# A minibinder against a HicB family antitoxin

A methionine near the end of a helix, offering both a hydrophobic side chain and an accessible backbone, marked this site on the type II toxin-antitoxin system HicB family antitoxin from Tautonia sociabilis.

Target sequence: MSGAAELYWNERRVAFVEDVSCEDFPWAAGRLTAFSATSELREALEWLARMAEADELEDPPFDVTLLEGWRLQSADGREREVSPPLIDFEANTAKWR

Starting minibinder: MISLLYSSPDRYILLAKLPNGSYKIVNVKIKDGKLIFQFDDDTTEEEKREIIEMAKRFLKEIR

Predicted structure:
């Protein structure tokens, strides 16, 4: 059931994704390798991870369009739009839907 | 237009793109089967109404 994919923001590859699973429908999850993002895009992803655990939202200190345009490309070349990945930077894992 | 940023059994974080091109991030909590919307301080009442309508349609589709 594991699979490989690539995570994109618009036309930029952000990471390879391994061991893709869907055990918590509708969420998919996987392990990220070769993560590469501008500091601004990383700041947006870090903000999202903090907001997932926060009771009240902070104002984003970045252009919120960084939270749009996320796509997953599976190994067979098919692409689909996904939510911005919720990343655990210590474990190098992500989930999205 | 509504995009999903995050969800859990009792909460959503949404990105709303208004017809005028502006964006709003909205926290939606689920309590006792009801949606509780939290907006930032500079969201107008007209914007709130529009976002609530869009969000309710979006959330029915994905729930």
């Amino acid at each position: 059931m594991s699979g490989a994919a690539e995570l994109y923001w618009n036309e930029r590859r952000v990471a390879f994704v391994e061991d893709v699973s869907c055990e918590d429908f509708p969420w998919a999850a996987g392990r990220l390798t070769a993560f590469s993002a501008t500091s601004e895009l990383r700041e947006a992803l870090e903000w999202l991870a903090r907001m997932a655990e926060a009771d009240e939202l902070e104002d984003p200190p970045f252009d919120v369009t960084l939270l749009e345009g996320w796509r997953l490309q599976s190994a067979d070349g098919r692409e689909r739009e996904v939510s911005p990945p919720l990343i655990d930077f210590e474990a190098n894992t992500a989930k999205w839907r | 237009m509504i995009s999903l940023l995050y969800s859990s059994p009792d909460r959503y974080i949404l990105l709303a793109k208004l017809p005028n091109g502006s964006y709003k991030i909205v926290n939606v909590k689920i309590k006792d089967g009801k949606l509780i919307f939290q907006f930032d301080d500079d969201t107008t009442e007209e914007e709130k109404r529009e976002i609530i309508e869009m969000a309710k349609r979006f959330l029915k589709e994905i729930r």

Every structure and outcome here came from a computational prediction of the interface, and none was measured at the bench.

The 63-residue binder laid a beta sheet across the site. Its first strand reached target A52, L67, P84, L86 and R97. The second met the methionine, target M51, while the third ran from target E68 past W47 to an acidic loop carrying D55. Each step was compared with the template, meaning the best design up to that point, and all mutations were in the binder.

## The helix end and its flanks

Step 1 introduced N27M, and the predicted effect was positive. On the third strand, the asparagine had hydrogen-bonded to the backbone of target D55 and rested against L57. Methionine gave up that bond but touched both target M51 and L57, while binder Q38 picked up the D55 backbone. A flexible nonpolar side chain probably suited these greasy neighbours better than an amide. N27M entered the template.

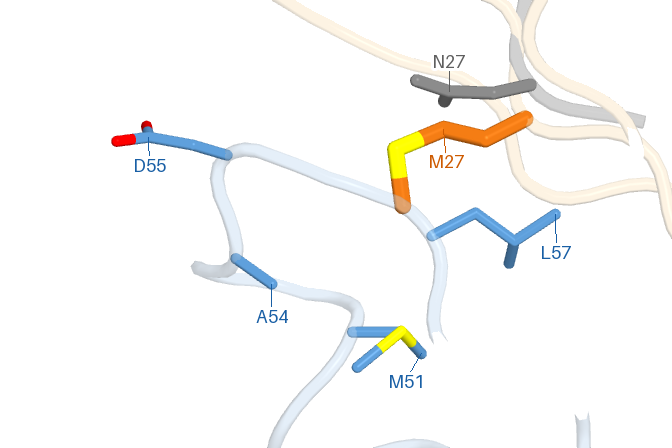
N27M beside target M51, A54, D55 and L57, with the old side chain in gray, the new one in orange and target residues in blue. These views use one predicted model apiece and draw its polar contacts as dashes; the text follows the consensus of the predictions, so the two can differ.

S7A, in step 2, was predicted to be tolerated. The first-strand serine had hydrogen-bonded to target R97, whereas alanine only grazed target W27 and R97. That bond apparently contributed little, but removing it brought no gain, so the template kept serine.

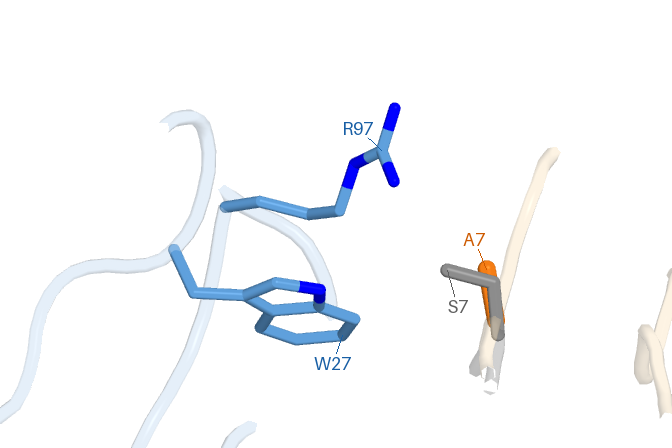
S7A near target W27 and R97.

Step 3 combined R11W/I13M and was predicted to be severely damaging. Binder R11, on the second strand, had hydrogen-bonded to the backbone of target M51, A52 and A54, where the helix ends. Tryptophan lay against M51 and A52 without those bonds. Methionine at binder position 13 exchanged target L48 for W47, and binder M27 lost touch with target M51. Either substitution could have disturbed the fit, and neither was kept.

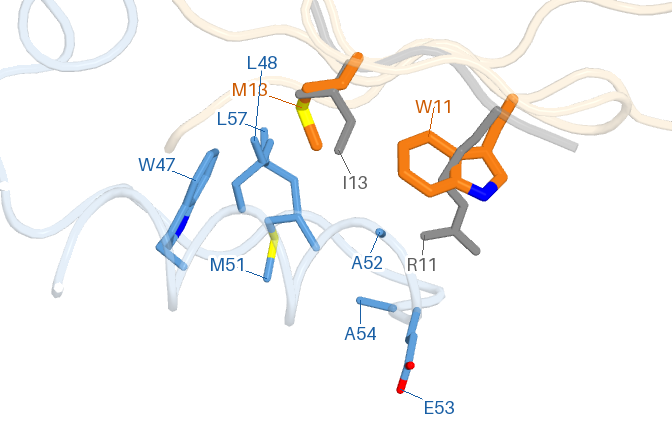
R11W/I13M along the target helix, including W47, L48, M51 and A52.

For Y6I/M27Q in step 4, the predicted effect was strongly negative. Isoleucine kept the tyrosine's contacts with target A52 and L86 and added L48, while glutamine held target L57 but lost M51. Binder K29 also lost its bond to the target D55 backbone. Removing an aromatic ring and returning an amide to position 27 were both plausible costs. The pair was discarded.

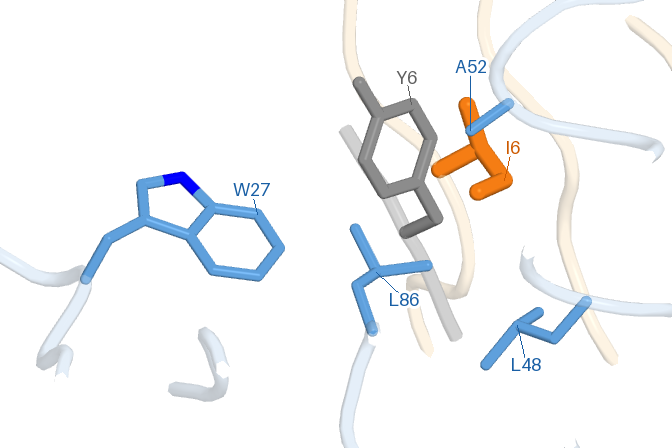
Y6I among target W27, L48, A52 and L86.

Step 5, R11I/Q38N, was predicted to be damaging. Isoleucine has no side-chain donor for the helix end and only brushed target A54. On the fourth strand, the shorter asparagine lost the bonds that glutamine had made to the backbone of target D55 and L57. Releasing the helix end and the loop together may have been too costly, though the share of each was unresolved. The template stood.

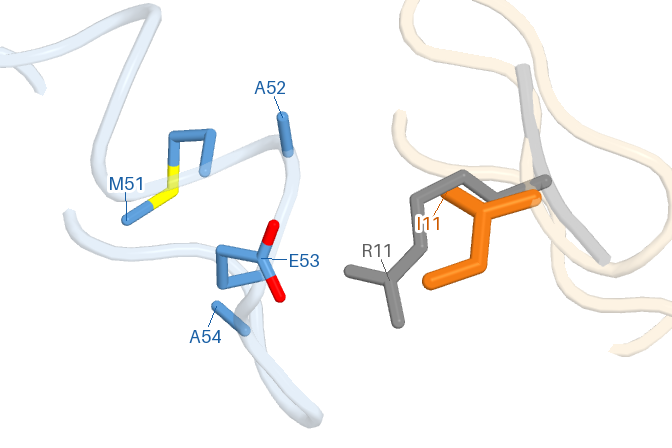
R11I next to target M51, A52, E53 and A54.

## The sheet face and its hydrophobic partners

In step 6, L4Y had a negative predicted effect and was dropped. Leucine and tyrosine both leaned on target R97 from the first strand, so the contacts did not explain the difference.

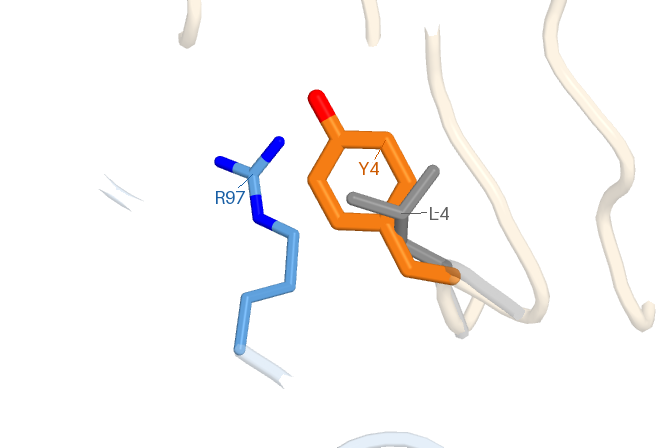
L4Y alongside target R97.

Step 7 paired R11E/I25V, with a neutral predicted effect. Glutamate touched target A52 but made none of the arginine's backbone bonds. Valine retained target W47 and V64 and let go of L57. Meanwhile, binder K29 moved its backbone bond from target D55 to A54 and formed a salt bridge with D55, which may have compensated. Even a charge reversal at position 11 could be absorbed in this combination, but the template did not change.

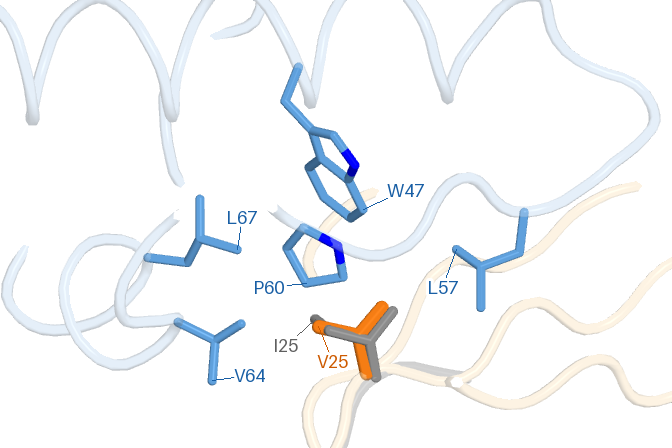
I25V amid target W47, L57, P60 and V64.

The Y6F/D41R pair of step 8 was predicted to be tolerated and was not adopted. Phenylalanine met target A52 and L86 just as tyrosine had, suggesting that the hydroxyl was dispensable. In a binder loop, arginine kept the main-chain bond to target D59 and replaced a close approach of like charges with a salt bridge. The better charge match gave no net benefit, perhaps because water screens charges there.

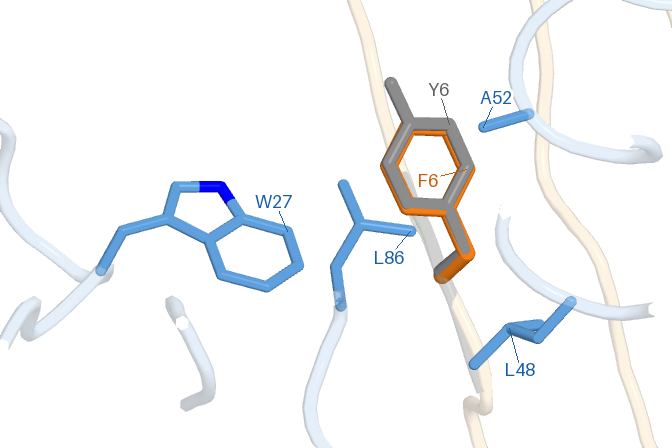
Y6F with target W27, L48, A52 and L86.

With L5P/K29E, step 9 produced a strongly negative predicted effect. Binder L5 had nestled against target L67 and P84, but proline only skimmed L48 and P84. Proline also lacks a backbone NH and tends to distort strands. Glutamate at binder position 29 lost the lysine's hold on the target D55 backbone and put a negative charge near an acidic loop. Either change might account for the decline, and both were set aside.

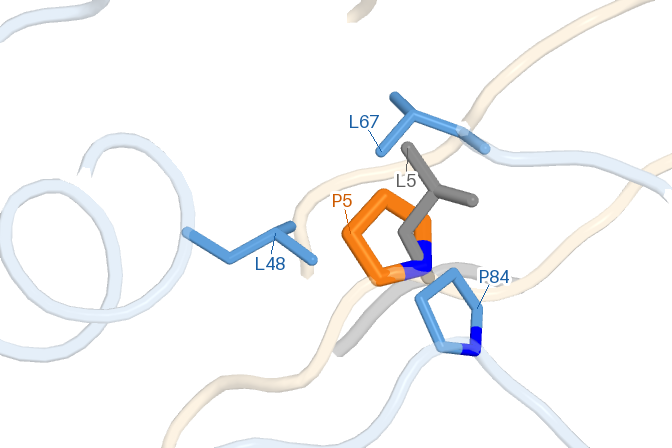
L5P near target L48, L67 and P84.

Step 10 made Y23R/I25V, which was predicted to be advantageous. Arginine preserved the tyrosine's contacts with target V64, T65 and E68, and turned a hydrogen bond to E68 into a salt bridge. Its long stem can cover a surface while its tip pairs with an acid. Valine again kept target W47 and V64 without L57, and binder K29 gained a salt bridge to target D55. The new charge pairs offered a plausible explanation, although neither mutation was tested alone. Both joined the template.

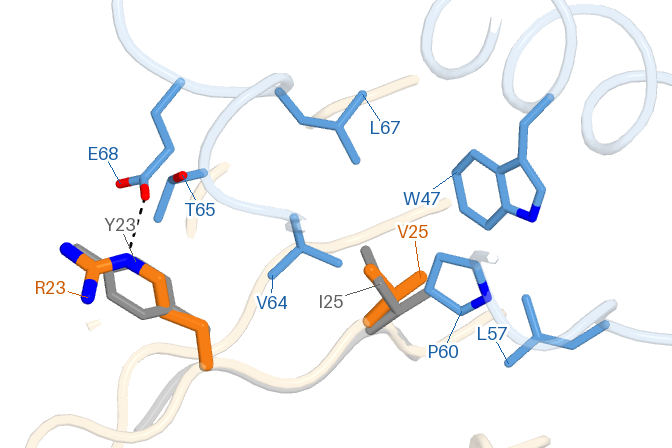
Y23R/I25V facing target W47, L57, V64, T65 and E68.

## Around the rim of the site

S7H/Q38M was predicted to be tolerated in step 11. Histidine settled against target W27, which serine had scarcely reached. Methionine stayed against target E56 but lost the glutamine's bonds to the D55 and L57 backbone. A gain may have offset a loss, or both may have mattered little. The template was retained.

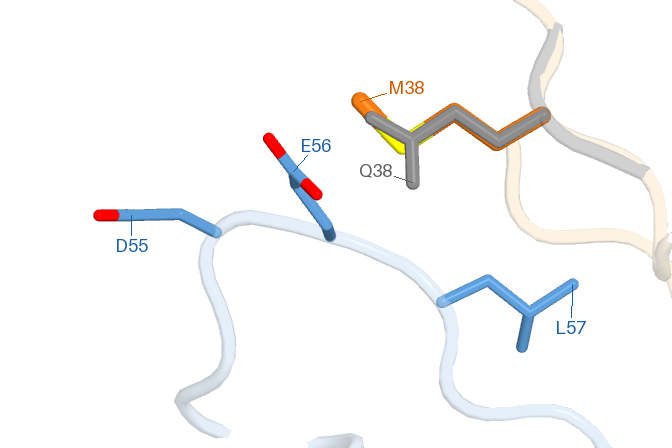
Q38M beside target D55, E56 and L57.

Step 12 tested R11N alone, and the predicted effect was neutral. The short amide made only glancing contact with target M51, A52 and A54, while binder K29 again shifted its backbone bond from target D55 to A54. The arginine's bonds therefore seemed replaceable, suggesting that their loss alone did not explain steps 3 and 5. Arginine stayed in the template.

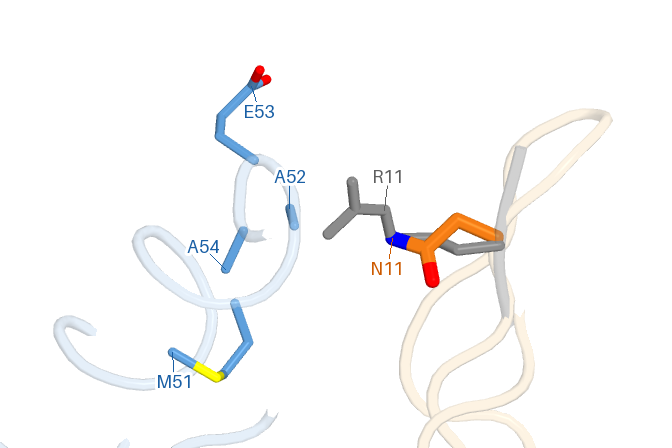
R11N at target M51, A52, E53 and A54.

The S7Y/D41Y combination in step 13 was predicted to be damaging. Binder Y7 spread across target P26, W27 and R97. Binder Y41 kept the main-chain bond to target D59 but no longer pressed against it, and neighbouring binder D40 lost that contact too. Binder R11 also lost its bond to target A52. The bulky rings may have nudged the binder out of position despite the added contact, and they were not carried forward.

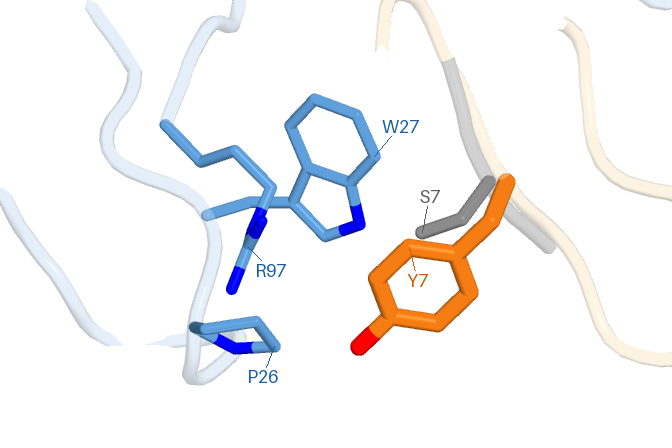
S7Y with target P26, W27 and R97.

Step 14 brought Y6R/K17L, with a large negative predicted effect. Arginine kept target L86 but lost A52, placing a charge where a ring had met nonpolar side chains. Leucine on the second strand removed the salt bridge from binder K17 to target E68. As in step 4, the result fitted a preference for an aromatic residue at position 6 without isolating it. The template remained as before.

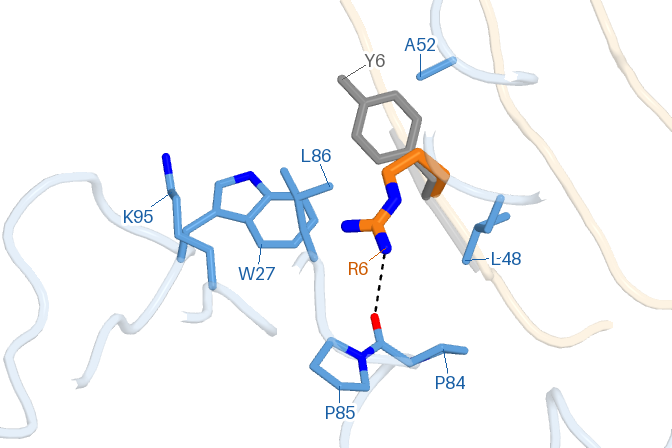
Y6R among target residues including W27, L48, A52 and L86.

For step 15, R11K/D40V, the predicted effect was positive. Lysine reproduced the arginine's bonds to the backbone of target M51, A52 and A54, a natural pairing because a helix's C-terminal end exposes carbonyl oxygens. It still touched A52, though no longer E53. Valine kept the aspartate's contact with target D59 while removing a negative charge beside it. Less repulsion, the lysine's fit, or both could have helped, even as binder I13 lost target L48 and binder M27 lost target M51. This design became the template.

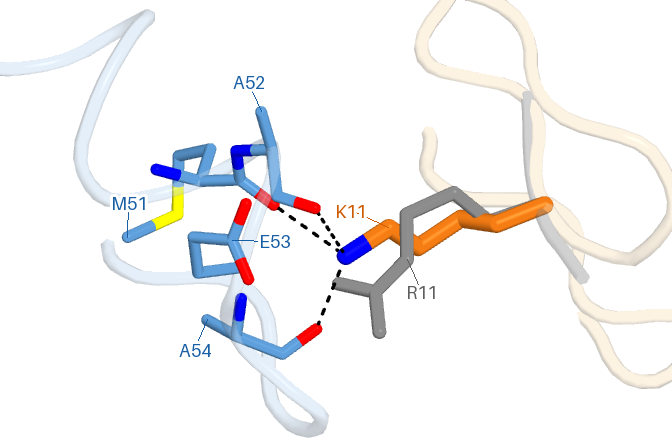
R11K next to target M51, A52, E53 and A54.

## The first strand and the surface near target D59

In step 16, L5I/F39Y was predicted to be tolerated. Isoleucine held target P84 but lost L67. Unlike proline, it sits comfortably in a strand, which may explain the contrast with step 9. At binder position 39, phenylalanine had barely reached target L57, and tyrosine added only a faint touch on D59. Neither mutation was kept.

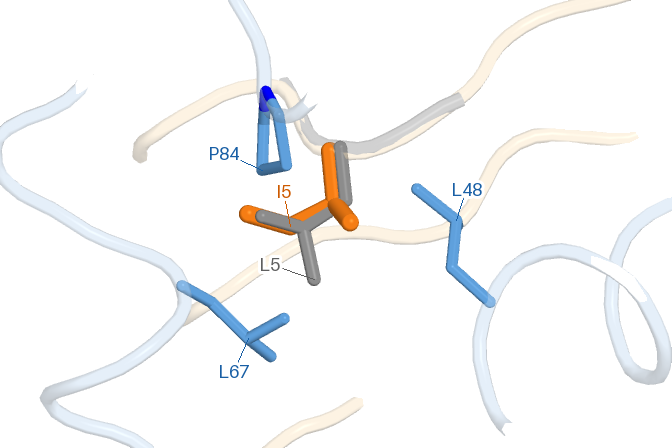
L5I beside target L48, L67 and P84.

I2V/D41R followed in step 17, and its predicted effect was neutral. Binder position 2 had no lasting contact with the target in either form. Arginine once more kept the main-chain bond to target D59 and added a salt bridge, with no overall gain, echoing step 8. The template was unchanged.

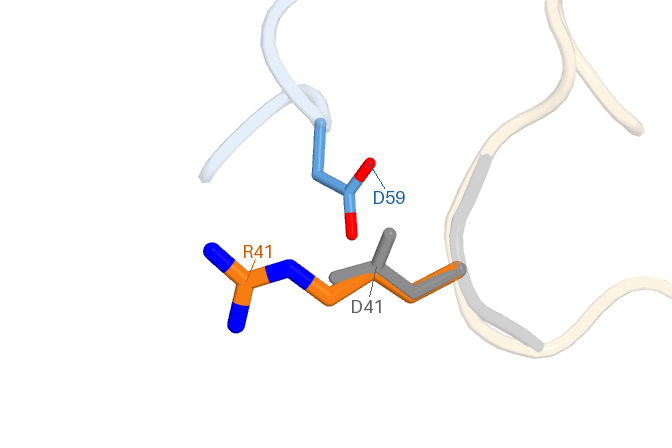
D41R opposite target D59.

Step 18, S3T, was predicted to be tolerated and was not taken up. Neither serine nor threonine engaged the target consistently from this first-strand position, so the extra methyl group presumably had little to act on.

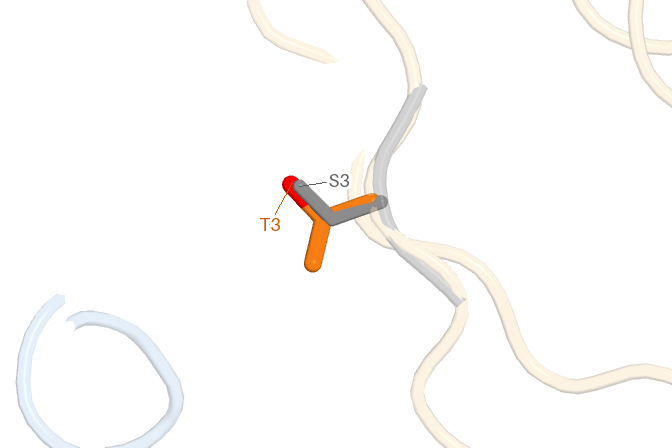
S3T, with no target residue close enough to be drawn.

## The interface as a whole

The best design overall came from step 15 and carried R11K/Y23R/I25V/M27 in place of N27/D40V, five changes that together had a strongly positive predicted effect relative to the start. Its interface was modelled with confidence.

Final sequence: MISLLYSSPDKYILLAKLPNGSRKVVMVKIKDGKLIFQFVDDTTEEEKREIIEMAKRFLKEIR

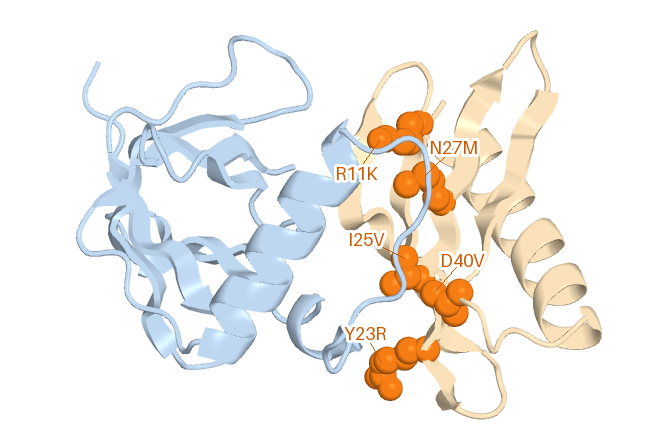
The whole final complex, with the target in pale blue, the binder in pale orange and side chains that differ from the start as orange spheres.

The predictions favored a hydrophobic sheet face bordered by positive charges. On that face, they favored leucine or isoleucine at binder position 5 against target P84, tyrosine or phenylalanine at 6 against target A52 and L86, and methionine over an amide at 27 beside target L57. Binder I13, L15 and V25 completed the nonpolar surface over target M51, V64 and W47, and leucine was preferred to tyrosine at binder position 4.

Around the edge, the favored design placed binder R23 against target E68, binder K29 and Q38 on the target D55 loop, and an uncharged binder V40 beside target D59. Binder K11 capped the target helix, although other polar residues were accommodated there. An extra salt bridge from binder position 41 brought no evident advantage.

The predictions argued against combinations that put proline in the first strand, an acid at binder position 29, a nonaromatic residue at 6, a hydrophobic one at 11, or tyrosines at both 7 and 41. Those warnings all came from paired mutations, so they apply most firmly to the pairs as tested.